The starting design was an antibody Fv that sat on an acidic face of the 3-phenylpropionate/cinnamic acid dioxygenase ferredoxin subunit from Shigella flexneri, with CDR-H3 against an exposed strand.

Target: MNRIYACPVADVPEGEALRIDTSPVIALFNVGGEFYAINDRCSHGNASMSEGYLEDDATVECPLHAASFCLKTGKALCLPATDPLTTYPVHVEGGDIFIDLPEAQP

Starting design: VH: EVQLVQSGAEVKKPGESLKISCKGSGYTSTNNYIGWVRQMPGKGLEWMGMISPNSGTTRYSPSFQGQVTISADKSITTAYLQWSSLKASDTAMYYCARQSLRRSEDKYGPWGQGTLVTVSS VL: DIVMTQTPLSSPVTLGQPASISCRSSQSLVNYRGNSYLSWLQQRPGQPPRLLIYKASKRASGVPDRFSGSGAGTDFTLKISRVEAEDVGVYYCMQTFIYQHTFGGGTKVEIK

Folding the sequences together gives this model.
């Protein structure tokens, strides 16, 4: 795991999401002051999760079909989704957000 | 309280460019998208798309993708709707409205007062 | 696309009498928590739209209790228990279930 710089905290206000154009592409969410990072590609369909609806309990919905996932675990919560989304550790230091990503392929 | 104030009415000729604005005030809440809605004369409402002024994330209705540009300047809390080359069929009332992608705040509004765009030769 | 179909197209009503407007969606608007993401808007003549009802049945702030919404899933109804002169206008249903928001065709309420 490599820790990468994502963005300032101010770029992701509470209730908002930001797409981080890394490899893999990351959707970063602020829910209730807690930050969550998931793979931006919806496991159910070809959609950007950073563009989805949010619930107060850290649940995100795919924007195309409202398939729901837990931001804490990546678990699919309802049909039509069955496969989980990958989650990534998020670290907040000095007003900046960092994400732990897998190392690049050899 | 949030208010949305739109730029004034426009009279244009086909082929001209246009950029209209929607300025928010009293605005401090989270997850605030600004959406654009078209209403052609005597017709219903059509969702064109929306933008988060904070993140710049933009969404378009498929019917309007490539037809208009939605943009924002978060430093002045303003969203824009822009045409590079107007057509007579763009004659309509254009509304902006606050939209949210937060399910607990499932509110659609407030709405701007509307900007009438008239395109005729 | 989620298609929203409203009926009737026009609803002429005697003052003080009820009005009822129907909206049908081409697919369910219910999310995993059981809420239906259907809103009703009112557009008075010469004015921008305003929100009346959200989540199928919840009145927006400042909306009189003579307005009520009901239904779930794909079939929804807006009722005005006693129509007043200020209720003249066009009413739209609208879904916010997915990102591409869509409106019904509108129902004109007018005094006969």
């Amino acid at each position: 795991m490599n820790r990468i710089y994502a963005c300032p905290v101010a770029d992701v206000p509470e209730g908002e999401a930001l797409r981080i154009d890394t490899s893999p592409v990351i959707a970063l969410f602020n829910v209730g002051g807690e930050f969550y990072a998931i793979n931006d590609r919806c496991s159910h369909g070809n959609a950007s999760m950073s563009e989805g609806y949010l619930e107060d309990d850290a649940t995100v919905e795919c924007p195309l079909h409202a398939a729901s996932f837990c931001l804490k675990t990546g678990k699919a919560l309802c049909l039509p989704a069955t496969d989980p989304l990958t989650t990534y550790p998020v670290h907040v230091e000095g007003g900046d957000i960092f994400i732990d990503l897998p190392e690049a392929q050899p | 309280e949030v208010q949305l104030v739109q730029s004034g009415a426009e009279v244009k000729k086909p082929g001209e460019s246009l950029k209209i604005s929607c300025k928010g005030s009293g605005y401090t809440s989270t997850n605030n998208y600004i959406g654009w809605v078209r209403q052609m004369p005597g017709k219903g409402l059509e969702w064109m798309g929306m933008i988060s002024p904070n993140s710049g994330t933009t969404r378009y209705s498929p019917s309007f993708q490539g037809q208009v540009t939605i943009s924002a300047d978060k430093s002045i809390t303003t969203a824009y709707l822009q045409w590079s080359s107007l057509k007579a069929s763009d004659t309509a009332m254009y509304y902006c409205a606050r939209q949210s992608l937060r399910r607990s705040e499932d509110k659609y509004g407030p709405w701007g007062q509307g900007t009438l765009v008239t395109v005729s030769s | 696309d989620i298609v929203m179909t409203q009926t009737p197209l026009s609803s002429p009503v005697t003052l003080g009498q009820p009005a009822s407007i129907s909206c049908r969606s081409s697919q369910s608007l219910v999310n995993y928590r059981g809420n239906s993401y259907l809103s009703w808007l009112q557009q008075r003549p010469g004015q921008p739209p305003r929100l009346l009802i959200y989540k199928a049945s919840k009145r927006a702030s400042g909306v009189p209790d003579r307005f009520s919404g009901s239904g779930a899933g794909t079939d929804f109804t807006l009722k005005i228990s006693r129509v007043e002169a200020e209720d003249v206008g066009v009413y739209y249903c609208m879904q916010t279930f997915i990102y591409q928001h869509t409106f019904g065709g509108g129902t004109k309420v007018e005094i006969k």

Antibody residues carry the prefix H: (heavy) or L: (light), and target residues have none. Numbering is sequential along each chain. All structures and effects here are a structural model's predictions, plausible but never checked by experiment.

H:L101 and H:R103 made backbone hydrogen bonds with L54 and rested against Y53. Around them, arginines formed salt bridges: H:R103 with E61, H:R102 with E14 and D56, H:R59 with E51, and L:R33 with E55 and D57. L:Y32 lay across T59, S68, L77 and C78, while CDR-L3 met P63, L64 and A66.

## Mutant 1: H:T30H, H:T57H, H:R103F

Computed binding went down sharply with H:T30H, H:T57H and H:R103F, and no reliable pose emerged. The threonines had contributed little contact, whereas H:R103 had lain against Y53 and E55 and paired with E61. Losing that arginine was the likeliest cause, though it was not tested alone.

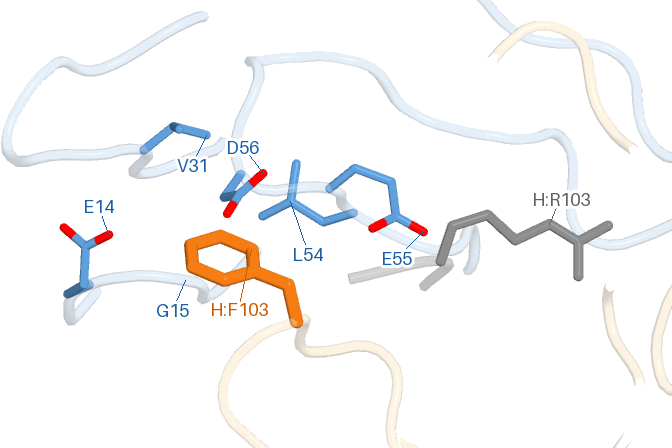
H:R103F near target L54, E55 and D56, with the old binder laid onto the new pose (old side chain gray, new one orange, target residues blue). Here and below, any dashes link polar atoms that lie close in one sampled model; the text follows the consensus of the predictions, so the two can differ.

## Mutant 2: H:R59Y, H:S100V, H:L101Y

The combination of H:R59Y, H:S100V and H:L101Y was predicted to bind more weakly. H:Y59 traded the E51 salt bridge for contact with L64, H:Y101 moved from Y53 to E51, and H:V100 still only grazed Y53. H:R102 also lost E14, and H:R103 its backbone bond to L54. The added aromatic packing apparently could not replace these polar contacts.

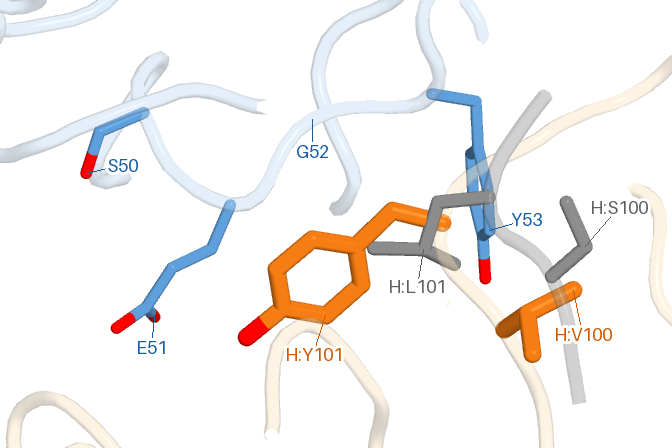
H:L101Y and H:S100V beside target E51, G52 and Y53.

## Mutant 3: H:L101K, L:R33K, L:K58N

Together, H:L101K, L:R33K and L:K58N were computed to be probably unfavorable. H:K101 gained a salt bridge to E51, but L:K33 held only D57, letting go of E55. The pose shifted, and L:N31 lost its hydrogen bonds to E55 and E61. Position L:58 made no lasting contact either way. The CDR-L1 losses may have outweighed the new charge pair.

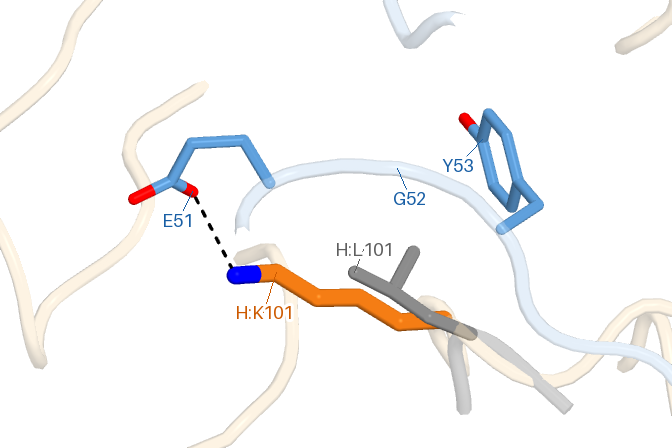
H:L101K with target E51, G52 and Y53.

## Mutant 4: H:N31S, H:T57V, L:Y99D

With H:N31S, H:T57V and L:Y99D, computed binding probably went down. H:S31 bonded to E16 in place of the G15 backbone, and H:V57 settled against E51. The shorter L:D99 kept its backbone bond to P63 but no longer reached L64. H:R102 also lost its D56 salt bridge, so several changes could have contributed.

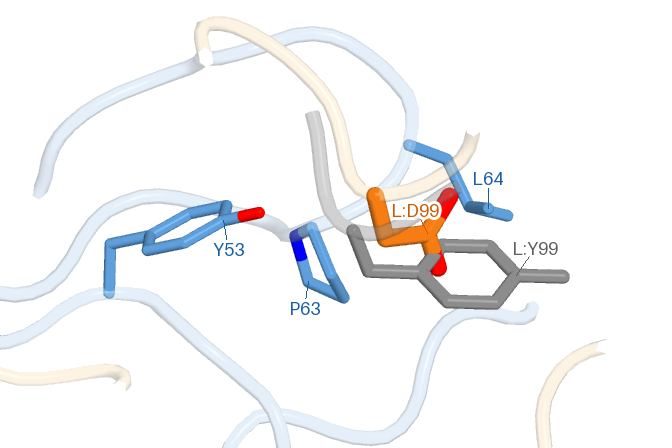
L:Y99D near target Y53, P63 and L64.

## Mutant 5: H:N31S, L:R33K, L:Y99E

The mutant carrying H:N31S, L:R33K and L:Y99E was predicted to bind more weakly. In a shifted pose, H:S31 bonded to the A17 backbone, and L:E99 touched L64 but lost P63. L:K33 reached D57 and T59, while both it and L:N31 lost E55. As in mutant 3, a looser hold on E55 was a plausible cost.

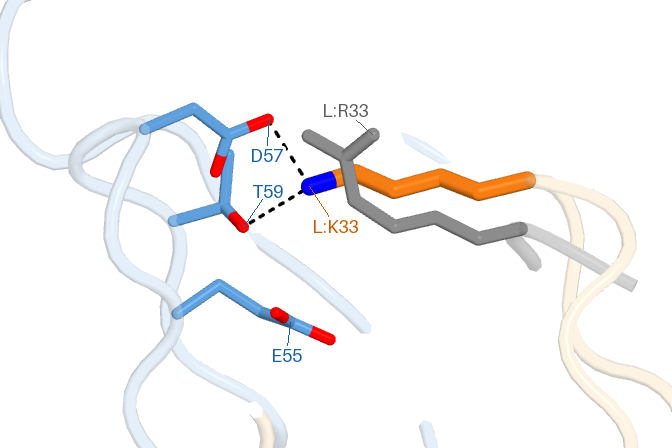
L:R33K among target E55, D57 and T59.

## Mutant 6: H:L101K, L:F97L

Pairing H:L101K with L:F97L probably lowered computed binding. The lysine exchanged Y53 packing for an E51 salt bridge, and L:L97 touched A66 as the phenylalanine had. H:S52 and H:S55 gained hydrogen bonds to E51, but those from L:N31 to E55 and L:H101 to Y53 disappeared, perhaps more than cancelling the gain.

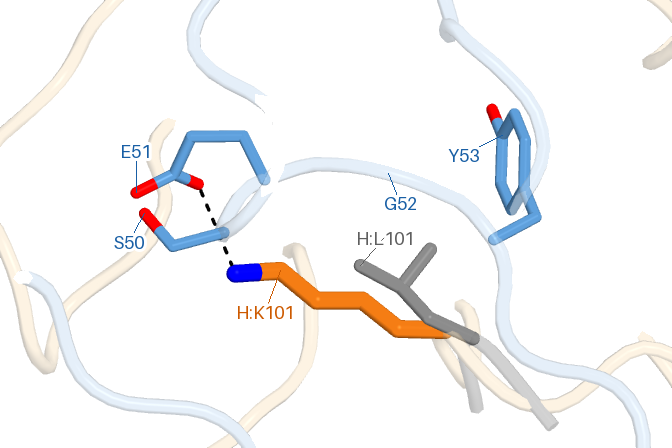
H:L101K alongside target S50 through Y53.

## Mutant 7: H:N31Y, H:R103F, L:Y99R

H:N31Y, H:R103F and L:Y99R were computed to be strongly unfavorable as a set. The antibody could not be placed with confidence, so the fate of the old contacts with G15, E61 and P63 was unclear. The mutation shared with mutant 1 was H:R103F, suggesting that an uncharged ring was a poor substitute among these acids.

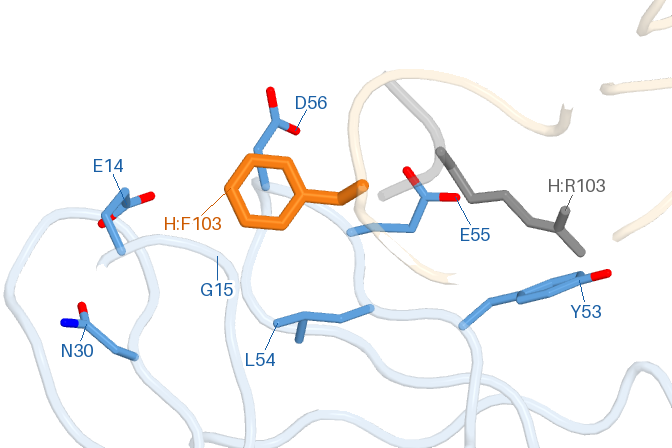
H:R103F with target E14, G15 and Y53 through D56.

## Mutant 8: H:R59Y, H:L101N, H:R103M

Computed binding fell steeply with H:R59Y, H:L101N and H:R103M, again leaving no trustworthy pose. Methionine is long and flexible like arginine, but cannot form a salt bridge with E61. That pointed to a need for charge at H:103, although this mutant also removed the arginine facing E51 and the leucine against Y53.

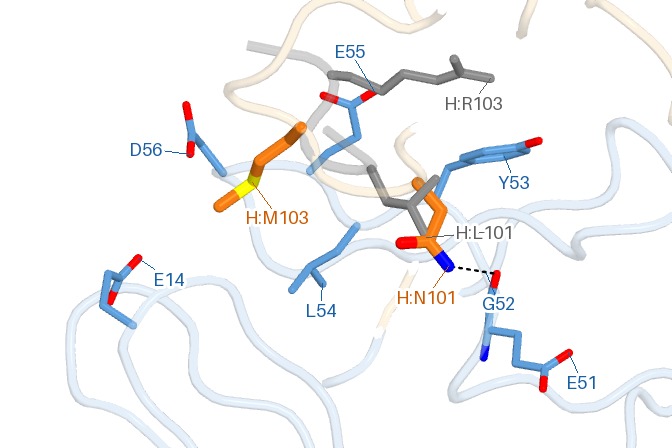
H:R103M and H:L101N along target E51 through D56.

## Mutant 9: H:L101K, H:K107D, L:Y99E

With H:L101K, H:K107D and L:Y99E, computed binding went up slightly, and this became the parent sequence. H:K101 kept the L54 backbone bond and paired with E51, which also drew hydrogen bonds from H:S52 and H:S55. L:E99 stayed against P63 and L64 without the old backbone bond, while H:107 had no steady contact before or after. Unlike in mutants 3 and 6, the lysine arrived with L:N31's bonds intact, which may explain the difference.

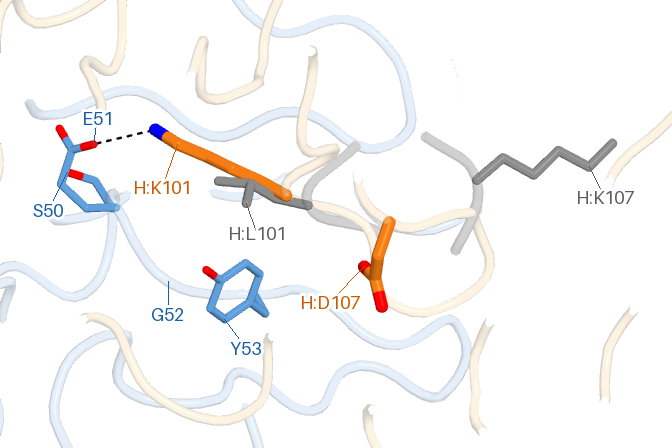
H:L101K and H:K107D, shown with target S50 through Y53.

## Mutant 10: H:R59I, L:Y32F, L:E99M

Adding H:R59I, L:Y32F and L:E99M to the new parent sequence was computed to be unfavorable. L:F32 preserved the ring's packing but lacked the hydroxyl that had bonded to T59. H:I59 gave up a faint contact with L64, and L:M99 lay against G52, Y53 and P63. L:N31 also lost its E61 bond, so weaker CDR-L1 hydrogen bonding was one possible cause.

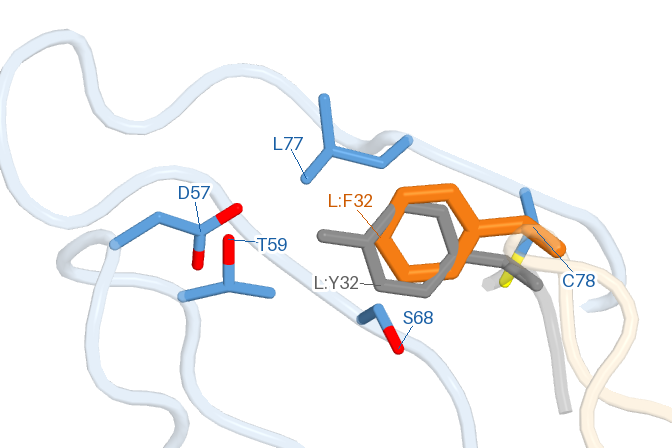
L:Y32F beside target T59, S68, L77 and C78.

## Mutant 11: H:S29Y, H:K101R, L:F97L

H:S29Y, H:K101R and L:F97L left computed binding about the same. H:R101 bridged both E16 and E51 and bonded to the backbones of S50 and G52. However, H:Y29 lost the serine's bond to E16, and H:S52 released E51, while L:L97 kept A66. Gains and losses seemed to balance, and the parent sequence stayed.

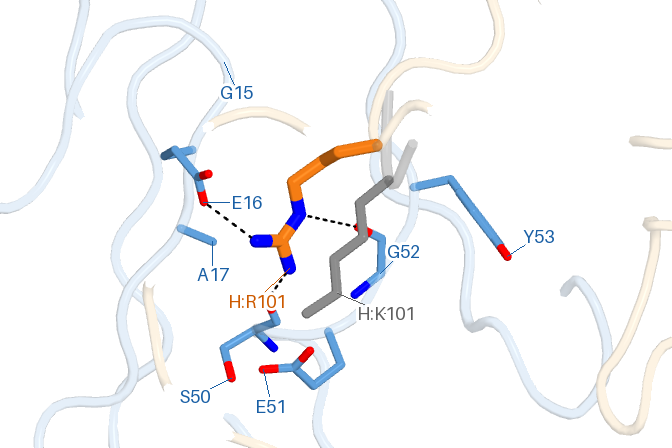
H:K101R with target E16, S50, E51 and G52.

## Mutant 12: L:F97L, L:E99N

The L:F97L and L:E99N mutant was predicted to bind more tightly and became the parent sequence. L:N99 restored the backbone bond to P63 while giving up L64, L:L97 still met A66, and L:N31 gained packing against E61. Since L:F97L had appeared in earlier mutants that brought no gain, the asparagine was a tempting explanation, but neither mutation was isolated.

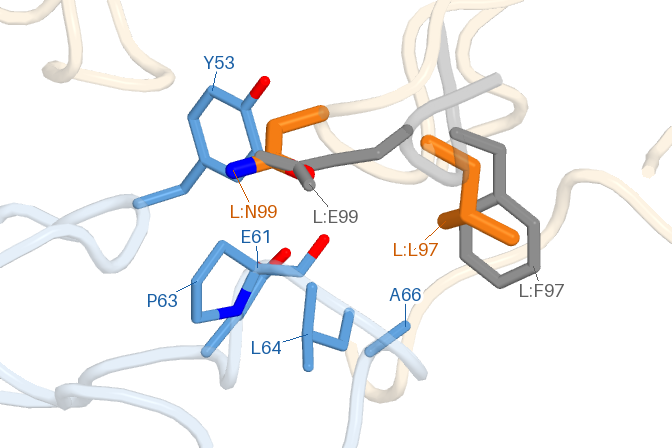
L:E99N and L:F97L near target E61, P63, L64 and A66.

## Mutant 13: L:Y37L, L:K58N, L:N99E

Predicted binding was essentially unchanged by L:Y37L, L:K58N and L:N99E, and they were not kept. L:Y37 had only brushed E55, and neither L:L37 nor L:N58 made steady contact. L:E99 retained the P63 backbone bond while its packing moved to L64. Some heavy-chain contacts were lost and others gained, with no evident net effect.

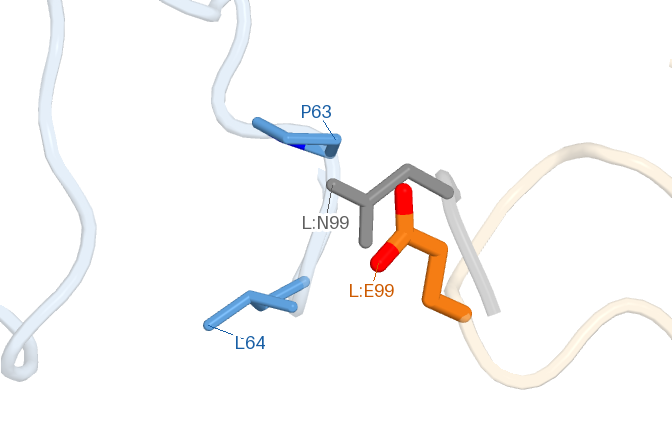
L:N99E by target P63 and L64, with the old binder laid onto the new pose.

## Mutant 14: H:N31S, L:N99E

Computed binding went down with H:N31S and L:N99E. H:S31 added a backbone hydrogen bond to E16, while L:E99 kept its bond to P63 but lost the packing there. E51 regained H:R59 as a partner and lost H:S52 and H:S55. Every mutant containing H:N31S had fared worse or probably worse, casting suspicion on the serine, though its own contacts did not show why.

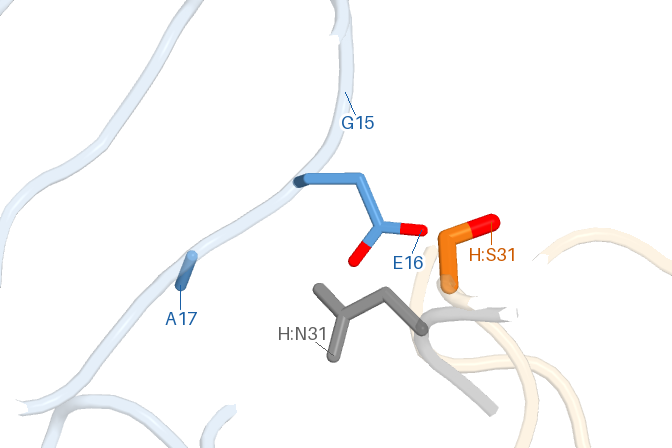
H:N31S next to target G15, E16 and A17.

## Mutant 15: H:S52N, L:R33K, L:N99E

The set H:S52N, L:R33K and L:N99E was computed to be slightly favorable and was carried into the parent sequence. H:N52 bonded to E16 instead of E51, and H:K101 gained Y53 packing and a bond to the E51 backbone. Unlike in mutants 3 and 5, L:K33 held both E55 and D57. L:E99 kept its P63 contacts but sat near the like-charged E51, a possible cost that the heavy-chain gains may have offset.

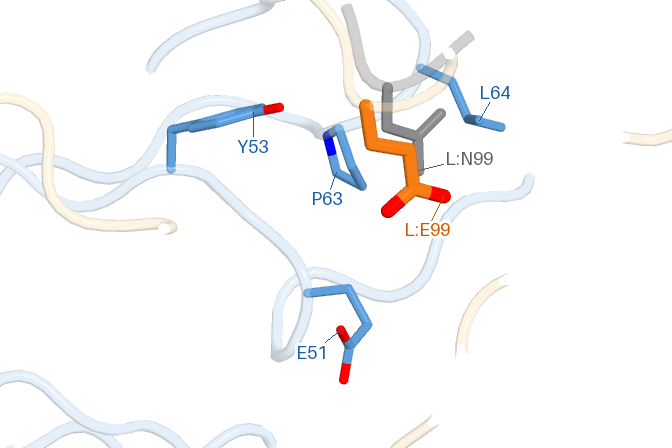
L:N99E with target E51, Y53, P63 and L64.

## Mutant 16: H:N54S, L:I98V

H:N54S and L:I98V made little difference to computed binding, so the parent sequence was retained. H:S54 lost only glancing contacts with P13 and E16, and the smaller L:V98 still rested on L64 and H65. The pose shifted and H:N52 switched from E16 to E51, suggesting that this edge of the interface allowed alternative arrangements.

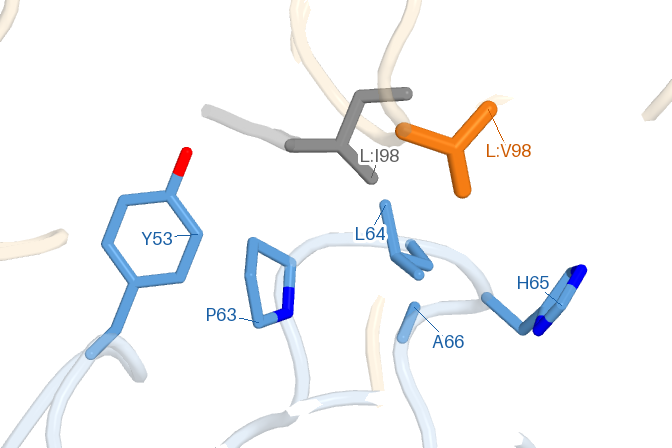
L:I98V beside target L64, H65 and A66.

## What the target wants from a binder

The best design was mutant 15, carrying H:S52N, H:L101K, H:K107D, L:R33K, L:F97L and L:Y99E relative to the start. It was predicted to bind far more tightly than the starting design, with moderate confidence in its interface.

Final design: VH: EVQLVQSGAEVKKPGESLKISCKGSGYTSTNNYIGWVRQMPGKGLEWMGMINPNSGTTRYSPSFQGQVTISADKSITTAYLQWSSLKASDTAMYYCARQSKRRSEDDYGPWGQGTLVTVSS VL: DIVMTQTPLSSPVTLGQPASISCRSSQSLVNYKGNSYLSWLQQRPGQPPRLLIYKASKRASGVPDRFSGSGAGTDFTLKISRVEAEDVGVYYCMQTLIEQHTFGGGTKVEIK

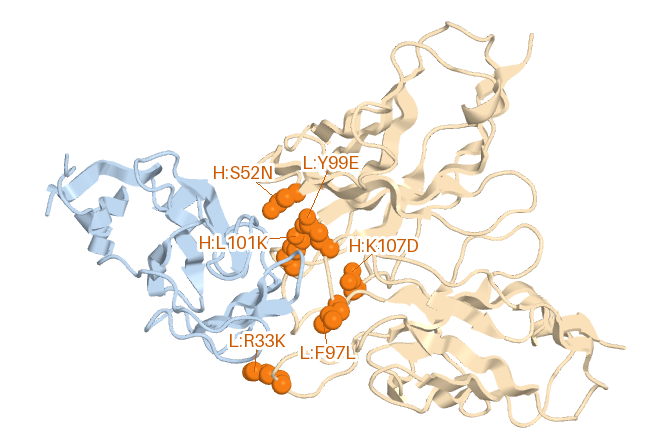
The final complex, with the target pale blue, the binder pale orange and side chains that differ from the start as orange spheres.

The predictions favored a positively charged CDR-H3 bonded backbone to backbone with L54. That meant arginine at H:103 for E61 and at H:102 for E14 and D56. A basic residue at H:101 could reach E51, although lysine there accompanied a gain only when L:N31 kept its bonds to E55 and E61.

On the light chain, they favored tyrosine at L:32 for both its ring and its hydroxyl, and a basic residue at L:33 that reached both E55 and D57. Hydrophobic side chains at L:97 and L:98 suited the stretch from L64 to A66. L:99 accepted asparagine or glutamate, depending on context, with its backbone bonded to P63 in the best designs.

The clearest thing to avoid was replacing H:R103, since every mutant that did so lost a reliable pose. H:N31S, uncharged replacements for H:R59 and a weakened CDR-L1 hold on E55 or E61 also went with lower computed binding. Because all mutations came in combinations, these preferences remain inferences.